Today's target is an Rrf2 family transcriptional regulator from bacteria.

Target sequence: MLRISDAASIGMHAMIYMAAWPGRLLATAEVAEALHVSEAHLSKVLQRLHRVGLVEAVRGPKGGFRLTVAPEECTLLRVFESIEGPLVESTCLLGLPKCDASDCCFGGVLAQVNRIVHEHLASTRLSDVSRIFGRVTGEKR

Parent nanobody, numbered sequentially along the chain: QVQLVESGGALVQPGGSLRLSCAASGFTSSIYSMRWYRQAPGKEREWVAGMGVKDGYKSYEDSVKGRFTISRDDARNTVYLQMNSLKPEDTAVYYCNVKRRREYWGQGTQVTVSS

A model of the two together, with the target as the first chain:
């Protein structure tokens, strides 16, 4: 089943924000303000992204985070799976533990939703994000 | 209270230069970044250049790289856009933008490059 945790949502939006400032070392406070999240929560997510190699962390009062990847080479799927694990794993829409969707009341629709989302995330680069998600760092509409 | 005011827009010939200014006032706390956008008639507003206010980072849209320079004057709380080698396709209303928890926009300044 598709699940988008707070960590995954914050991580993806943080990566999108950083993609608007390629090569820039961004203070956690700036990103937290732009995403309307606490610095503490964002910092935890950024550390997870750092551990998987998607961002670089620099310590100190002038420190921050920057992308280690080119925005045109990093898919949204790569970011999502670095936080949540493989998207194709099915779970119950109601969140029941150990529920396999084989006889779910939604029939095959959860598998179809997962496939559609997987295809979208796999084909969307960070550099594409302003056209698809309303330009988190700038207005296009 | 919070105000962004662009100035410096004018009519210029192709190949000419202009310097736009964006004066920021009324912000009670630090501004992290500042951006220039432009909007040509009948087109969507597009990003042109941006800078990190505290770190001096600068970035430009590909079509203006090498021609436009963003800069800041801390003493006047002002960001500039120096535009050289102007082309007719640079004709637009130019806006400065500050994104905090809200977005703040100036009213814009008209740049016209006549062919």
């Amino acid at each position: 089943m598709l699940r988008i945790s707070d960590a995954a949502s914050i991580g993806m939006h943080a990566m999108i924000y950083m993609a608007a400032w390629p090569g820039r070392l961004l203070a956690t406070a700036e990103v937290a303000e732009a995403l309307h999240v606490s610095e503490a929560h964002l910092s935890k997510v950024l550390q997870r992204l750092h551990r998987v190699g998607l961002v670089e962390a620099v310590r100190g009062p002038k420190g921050g985070f920057r992308l280690t990847v080119a925005p045109e080479e990093c898919t949204l799927l790569r970011v999502f799976e670095s936080i949540e694990g493989p998207l194709v794993e099915s779970t119950c829409l109601l969140g029941l533990p150990k529920c396999d969707a084989s006889d779910c009341c939604f029939g095959g629709v959860l598998a179809q939703v997962n496939r559609i989302v997987h295809e979208h995330l796999a084909s969307t680069r960070l550099s594409d994000v302003s056209r698809i998600f309303g330009r988190v760092t700038g207005e296009k509409r | 209270q919070v105000q962004l005011v662009e100035s410096g827009g004018a009519l210029v010939q192709p190949g000419g230069s202009l310097r736009l200014s964006c004066a920021a006032s009324g912000f009670t706390s630090s501004i992290y970044s500042m951006r220039w956008y432009r909007q040509a008639p009948g087109k969507e507003r597009e990003w042109v250049a941006g800078m990190g206010v505290k770190d001096g980072y600068k970035s430009y849209e590909d079509s203006v790289k090498g021609r436009f320079t963003i800069s800041r004057d801390d003493a006047r709380n002002t960001v500039y856009l120096q535009m050289n080698s102007l082309k007719p396709e640079d004709t637009a209303v130019y806006y400065c933008n500050v994104k905090r928890r809200r977005e703040y926009w100036g009213q814009g300044t008209q740049v016209t490059v006549s062919s």

Everything you hear about structure or binding here is computed; nobody has measured any of it.

Trial 1: Y57S/R100S

The first variant changes two binder residues. Y57, in CDR2, lies against W21, P22 and R24 in a target loop, and its side chain hydrogen-bonds to the backbone of P22. R100, in CDR3, forms a salt bridge with the target's E33, on a helix. Both become serine.

By the model, this variant is far less likely to bind, so the parent sequence stays as it is. No trustworthy placement emerges, so there are no new contacts to read. A likely reason is that serine is small and uncharged: it can replace neither the tyrosine's ring nor the arginine's charge.

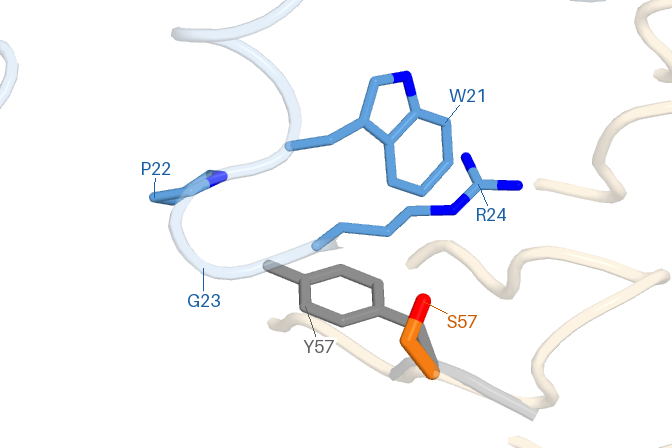
Y57S laid onto the parent's pose, with the old side chain in gray, the new one in orange and target residues W21, P22, G23 and R24 in blue. Throughout, dashed lines are the polar contacts of just the one model drawn; some don't hold up in repeat predictions, and the text doesn't count them.

Trial 2: Y57F/R100G/E103M

We return to the parent sequence. Y57F keeps the ring beside W21 but drops the hydroxyl. R100G removes the side chain that pairs with E33. E103M swaps a charged CDR3 residue, which has no steady contact with the target, for a greasy one.

The variant is predicted to destabilize the complex by a wide margin, and none of its edits is kept. The model cannot settle on how it sits. Perhaps the lost charge pairing with E33 goes uncompensated, but with three edits at once we can't assign blame.

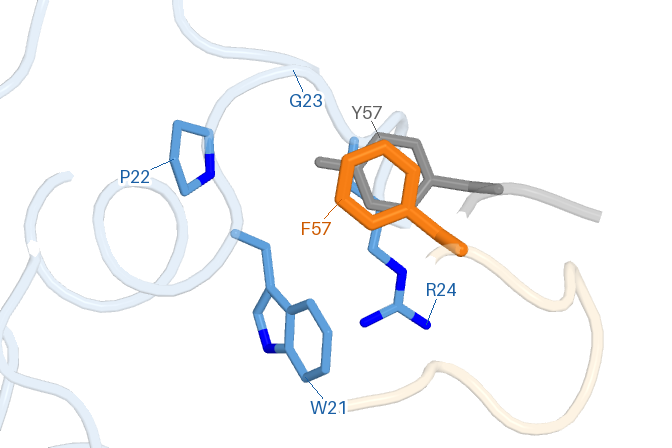
Y57F beside target residues W21, P22, G23 and R24.

Trial 3: S33T/G50D

Now two positions near W21 on the target. S33, in CDR1, rests against that tryptophan, while G50, in CDR2, only grazes it. Threonine is slightly larger than serine; aspartate brings both bulk and a negative charge where glycine had no side chain at all.

Binding becomes much less likely, by the model, and the parent sequence is unchanged. Again there is no reliable arrangement to inspect. One plausible reason is that a charged group is a poor neighbor for the largely nonpolar face of W21, though the threonine may contribute too.

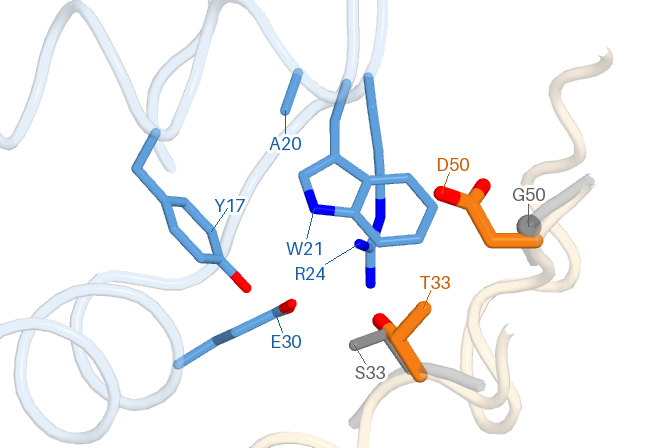
S33T and G50D laid onto the parent's pose, near target residues Y17, A20, W21, R24 and E30.

Trial 4: G50H/Y57D

The same glycine changes again, this time to histidine, and Y57 becomes aspartate. Remember what Y57 does in the parent sequence: it covers W21, P22 and R24, and holds the backbone of P22.

The model predicts a strongly destabilized complex, so we keep the parent sequence. The interface can't be placed with confidence. Aspartate could in principle attract R24, but it has no aromatic ring to lay against W21, and that loss is a reasonable suspect. The histidine remains a possible contributor.

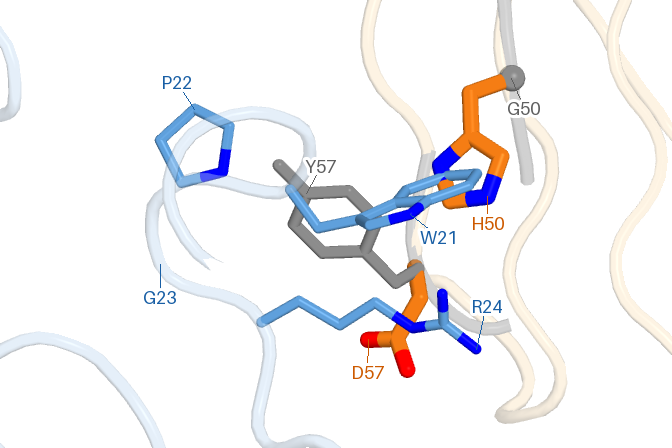
G50H and Y57D laid onto the parent's pose, with target residues W21, P22, G23 and R24.

Trial 5: Y32F/G52P

Y32, in CDR1, sits against A29, E30 and E33 of the target, and its backbone hydrogen-bonds to R24. Phenylalanine keeps the ring and loses the hydroxyl. G52, in CDR2, makes only slight contact with W21 and R24; here it becomes proline.

This variant is far less likely to bind, by the model, and neither edit carries forward. We get no dependable view of the new contacts. Proline is much more rigid than glycine, so it may disturb the shape of CDR2, but the pair doesn't tell us how much Y32F matters.

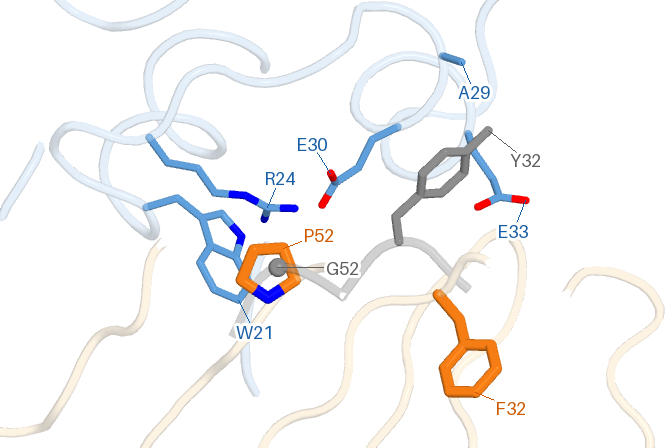
Y32F and G52P laid onto the parent's pose, near target residues W21, R24, A29, E30 and E33.

Trial 6: M51Y/E103T

These two positions do little in the parent sequence. M51, in CDR2, just brushes W21, and E103, in CDR3, has no steady partner on the target. The edits bring in a bulky aromatic tyrosine and a small polar threonine.

Even so, the predicted complex is greatly destabilized, and the parent sequence stands. The model offers no convincing placement, and the old contacts don't explain so large a drop. It is a useful caution: a residue with little visible contact is not automatically free to change.

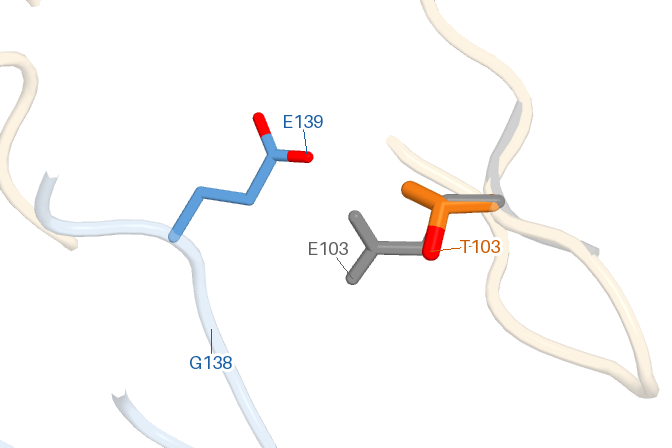
E103T laid onto the parent's pose, near target residues G138 and E139.

Trial 7: R35K/G52Y

R35, in CDR1, lies against the target's W21. Lysine preserves its positive charge in a differently shaped side chain. G52, which lightly meets W21 and R24, becomes tyrosine.

By the model, the variant is much less likely to bind. We stay with the parent sequence, and there is no firm set of new contacts to discuss. Tyrosine is far larger than glycine, so crowding is one possible reason. Keeping the charge at position 35 is not enough to rescue this combination.

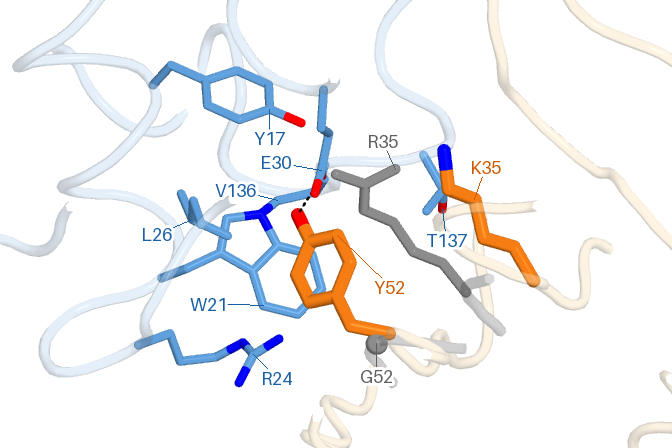
R35K and G52Y near target residues Y17, W21, R24, L26, E30, V136 and T137.

Trial 8: Y57F/K99F/R100G

Y57F and R100G return together, now joined by K99F. In the parent sequence, Y57 contacts W21, P22 and R24, R100 pairs with E33, and K99, in CDR3, has no steady contact with the target.

This variant is predicted to stabilize the complex, a clear gain. All three edits carry forward, making this the new parent sequence.

The binder shifts on the target. F57 now covers W21, G23 and R24, without the old hydrogen bond to P22. F99 reaches E33 and A34, while G100 only skims E33. Elsewhere, R35 trades its contact with W21 for a hydrogen bond to Y17, and S59 gains both W21 and the backbone of A20. The backbone hydrogen bonds from Y32 to R24 and from R101 to H36 disappear.

The new aromatic surface at position 99 may repay the lost charge pairing. Trial 2 has the same edits at 57 and 100, but it lacks K99F and adds E103M, so the comparison is suggestive rather than clean.

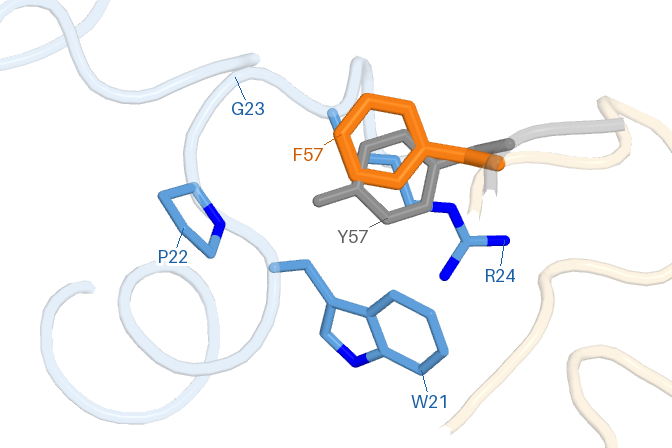
Y57F beside target residues W21, P22, G23 and R24.

Trial 9: F57P/R101G/E103Y

Working from the new parent sequence, we replace F57, which lies over W21, G23 and R24, with proline. R101, in CDR3, makes slight contact with E33 and becomes glycine. E103, still without a steady partner, becomes tyrosine.

The complex is predicted to be heavily destabilized, so the parent sequence is retained. Its new interface is too uncertain to read. Proline lacks the aromatic ring that F57 presents to W21, which may be part of the reason; the other two edits can't be cleared.

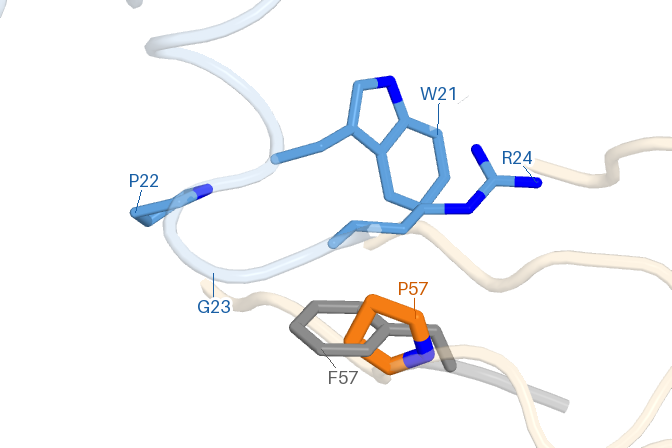
F57P laid onto the parent's pose, with target residues W21, P22, G23 and R24.

Trial 10: V53D/E103R

Neither starting residue has a steady target contact. V53, in CDR2, becomes aspartate. E103, in CDR3, becomes arginine, which reverses its charge.

By the model, this variant is far less likely to bind, and the parent sequence remains in place. This time we can see contacts. D53 touches R24 only lightly, R103 forms a salt bridge with E139 on the target, and the backbone of Y32 regains its hydrogen bond to R24.

On paper those look like gains, so the contacts don't explain the result. A new salt bridge, by itself, is no guarantee of better predicted binding.

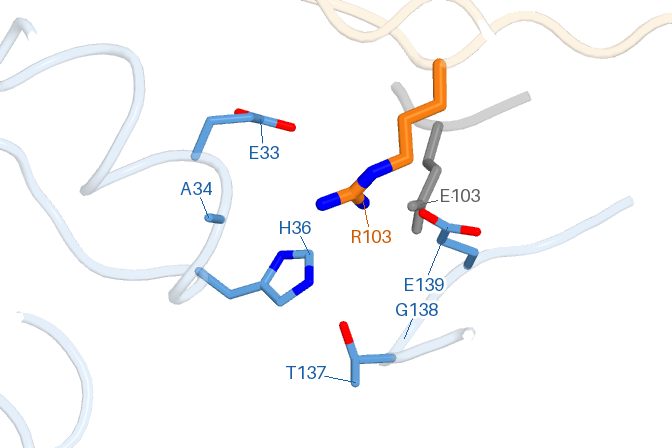
E103R near target residues E33, A34, H36, T137, G138 and E139.

Trial 11: F57D/S59T

F57 covers W21, G23 and R24, and here it becomes aspartate. Nearby in CDR2, S59 touches W21, and its side chain hydrogen-bonds to the backbone of A20. Threonine keeps a hydroxyl and adds a little bulk.

The model again predicts a much weaker complex, and neither edit is adopted. No stable picture of the interface comes out. As in trial 4, aspartate offers charge where an aromatic ring had faced W21, a likely handicap. Whether S59T also hurts is unresolved.

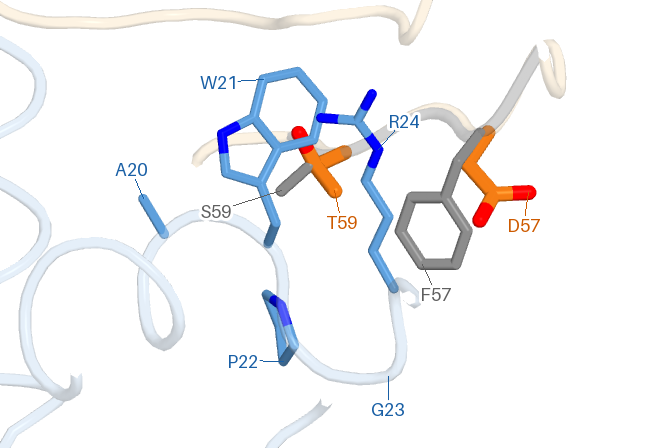
F57D and S59T laid onto the parent's pose, near target residues A20, W21, P22, G23 and R24.

Trial 12: G52L/D55L

Both edits put leucine into CDR2. G52 has slight contact with W21 and R24. D55 forms a salt bridge with R24, in the target's loop.

Binding is far less likely, by the model, and the parent sequence doesn't change. The variant's placement is unreliable. Leucine carries no charge, so it cannot replace D55 in the pairing with R24, and that is the simplest candidate reason. The added bulk at position 52 could matter as well.

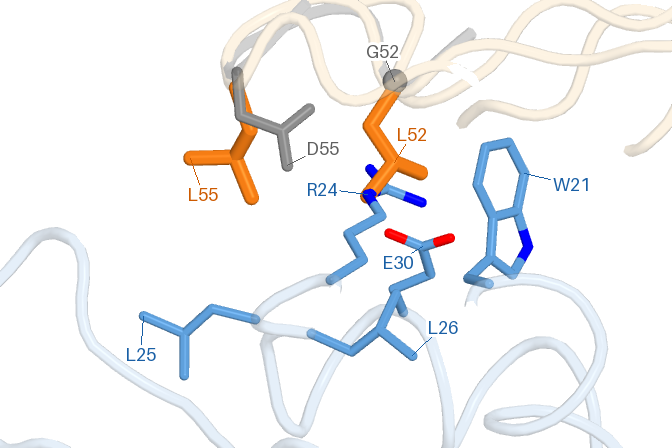
G52L and D55L laid onto the parent's pose, with target residues W21, R24, L25, L26 and E30.

Trial 13: Y32H/E103M

Y32 rests against E30 and E33 on a target helix; histidine is a smaller, more polar ring. E103 has no steady contact, and methionine replaces its charge with a flexible, nonpolar side chain.

The variant is predicted to stabilize the complex, a clear improvement, so both edits join the parent sequence.

H32 stays against E30 and E33 and adds a hydrogen bond to E33. M103 meets F133. The binder shifts again: R35 now hydrogen-bonds to the backbone of F133, E46 to the backbone of G138, and W47 lies against R135. In exchange, R35 gives up Y17, S59 gives up the backbone of A20, and F99 leaves E33.

A nonpolar methionine suits an aromatic neighbor like F133, which may help. Still, E103M also appears in the unsuccessful trial 2, so its value seems to depend on its surroundings, and Y32H may share the credit.

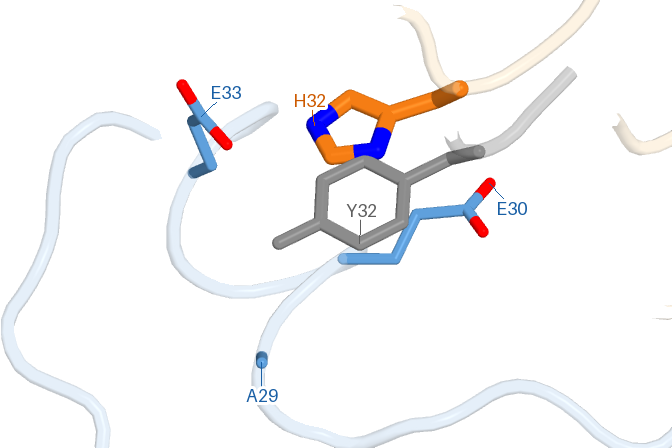
Y32H beside target residues A29, E30 and E33.

Trial 14: R35S/S59E

In the updated parent sequence, the side chain of R35 hydrogen-bonds to the backbone of F133. S59 touches W21 and hydrogen-bonds to R135. The edits shorten the first side chain and give the second a negative charge.

The complex is predicted to be strongly destabilized, and the parent sequence is kept. We have no credible new contacts. Serine is much shorter than arginine and may not span the same distance to F133. Glutamate might be expected to attract R135, but no benefit shows in this pairing.

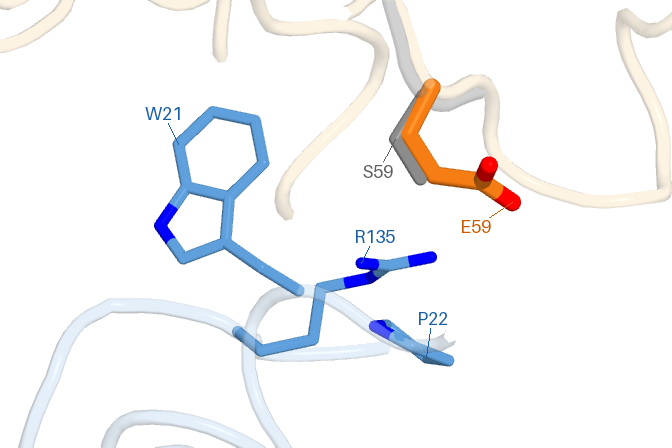
S59E laid onto the parent's pose, near target residues W21, P22 and R135.

Trial 15: G52D/D55P/F99V

G52 lightly meets W21 and R24, D55 pairs with R24, and F99 sits against Y17 and A34. The variant moves a negative charge into position 52, removes the one at 55, and trades an aromatic ring for a smaller valine.

By the model, it is far less likely to bind, so nothing carries forward. The new arrangement can't be trusted. Losing both D55's charge and F99's ring is a plausible reason, but the edits are not separated.

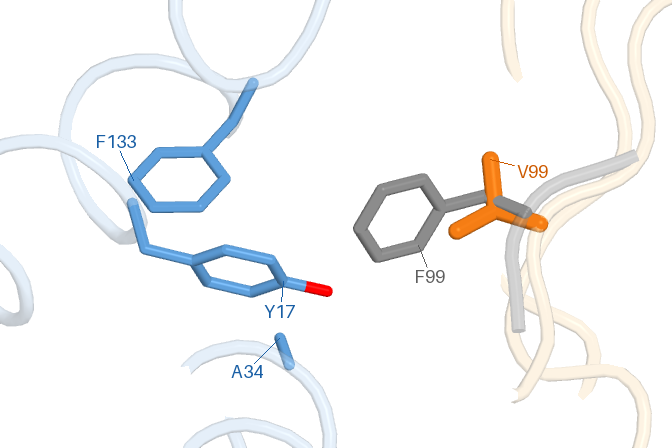
F99V laid onto the parent's pose, near target residues Y17, A34 and F133.

The best design

The overall best is the variant from trial 13, which carries Y32H, Y57F, K99F, R100G and E103M. It is predicted to bind far better than the starting nanobody, with moderate confidence in the modelled interface.

Final sequence: QVQLVESGGALVQPGGSLRLSCAASGFTSSIHSMRWYRQAPGKEREWVAGMGVKDGFKSYEDSVKGRFTISRDDARNTVYLQMNSLKPEDTAVYYCNVFGRRMYWGQGTQVTVSS

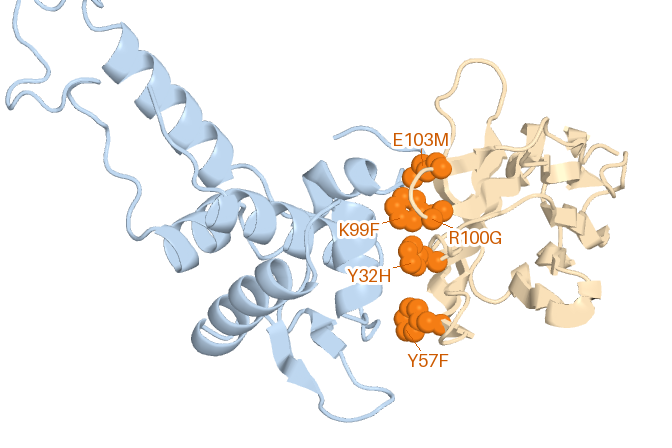
The whole final complex, with the target in pale blue, the binder in pale orange, and the side chains that differ from the start as orange spheres.

What this target wants from a binder

The predictions favor an aromatic residue at binder position 57, against the target's W21 and R24. Tyrosine and phenylalanine both appear in parent sequences, while serine, aspartate and proline all fare badly, though always alongside other edits.

They also favor a negative charge at D55, facing R24, and nonpolar side chains in CDR3: F99 against Y17 and A34, and M103 against F133. Near the acidic E33, H32 and R101 supply polar or positively charged partners. R35 and S59 add hydrogen bonds, and their replacements do poorly in company. Framework residues contribute too, with E44 pairing with K140 and W47 meeting R135 and V136, but no trial tests them.

What to avoid is less certain, because every trial combines edits. The predictions advise against filling G50 or G52, losing the ring at 57, or giving up the charge at 55. They also warn against chasing a single salt bridge, as E103R shows. The most promising next step is to test these edits one at a time.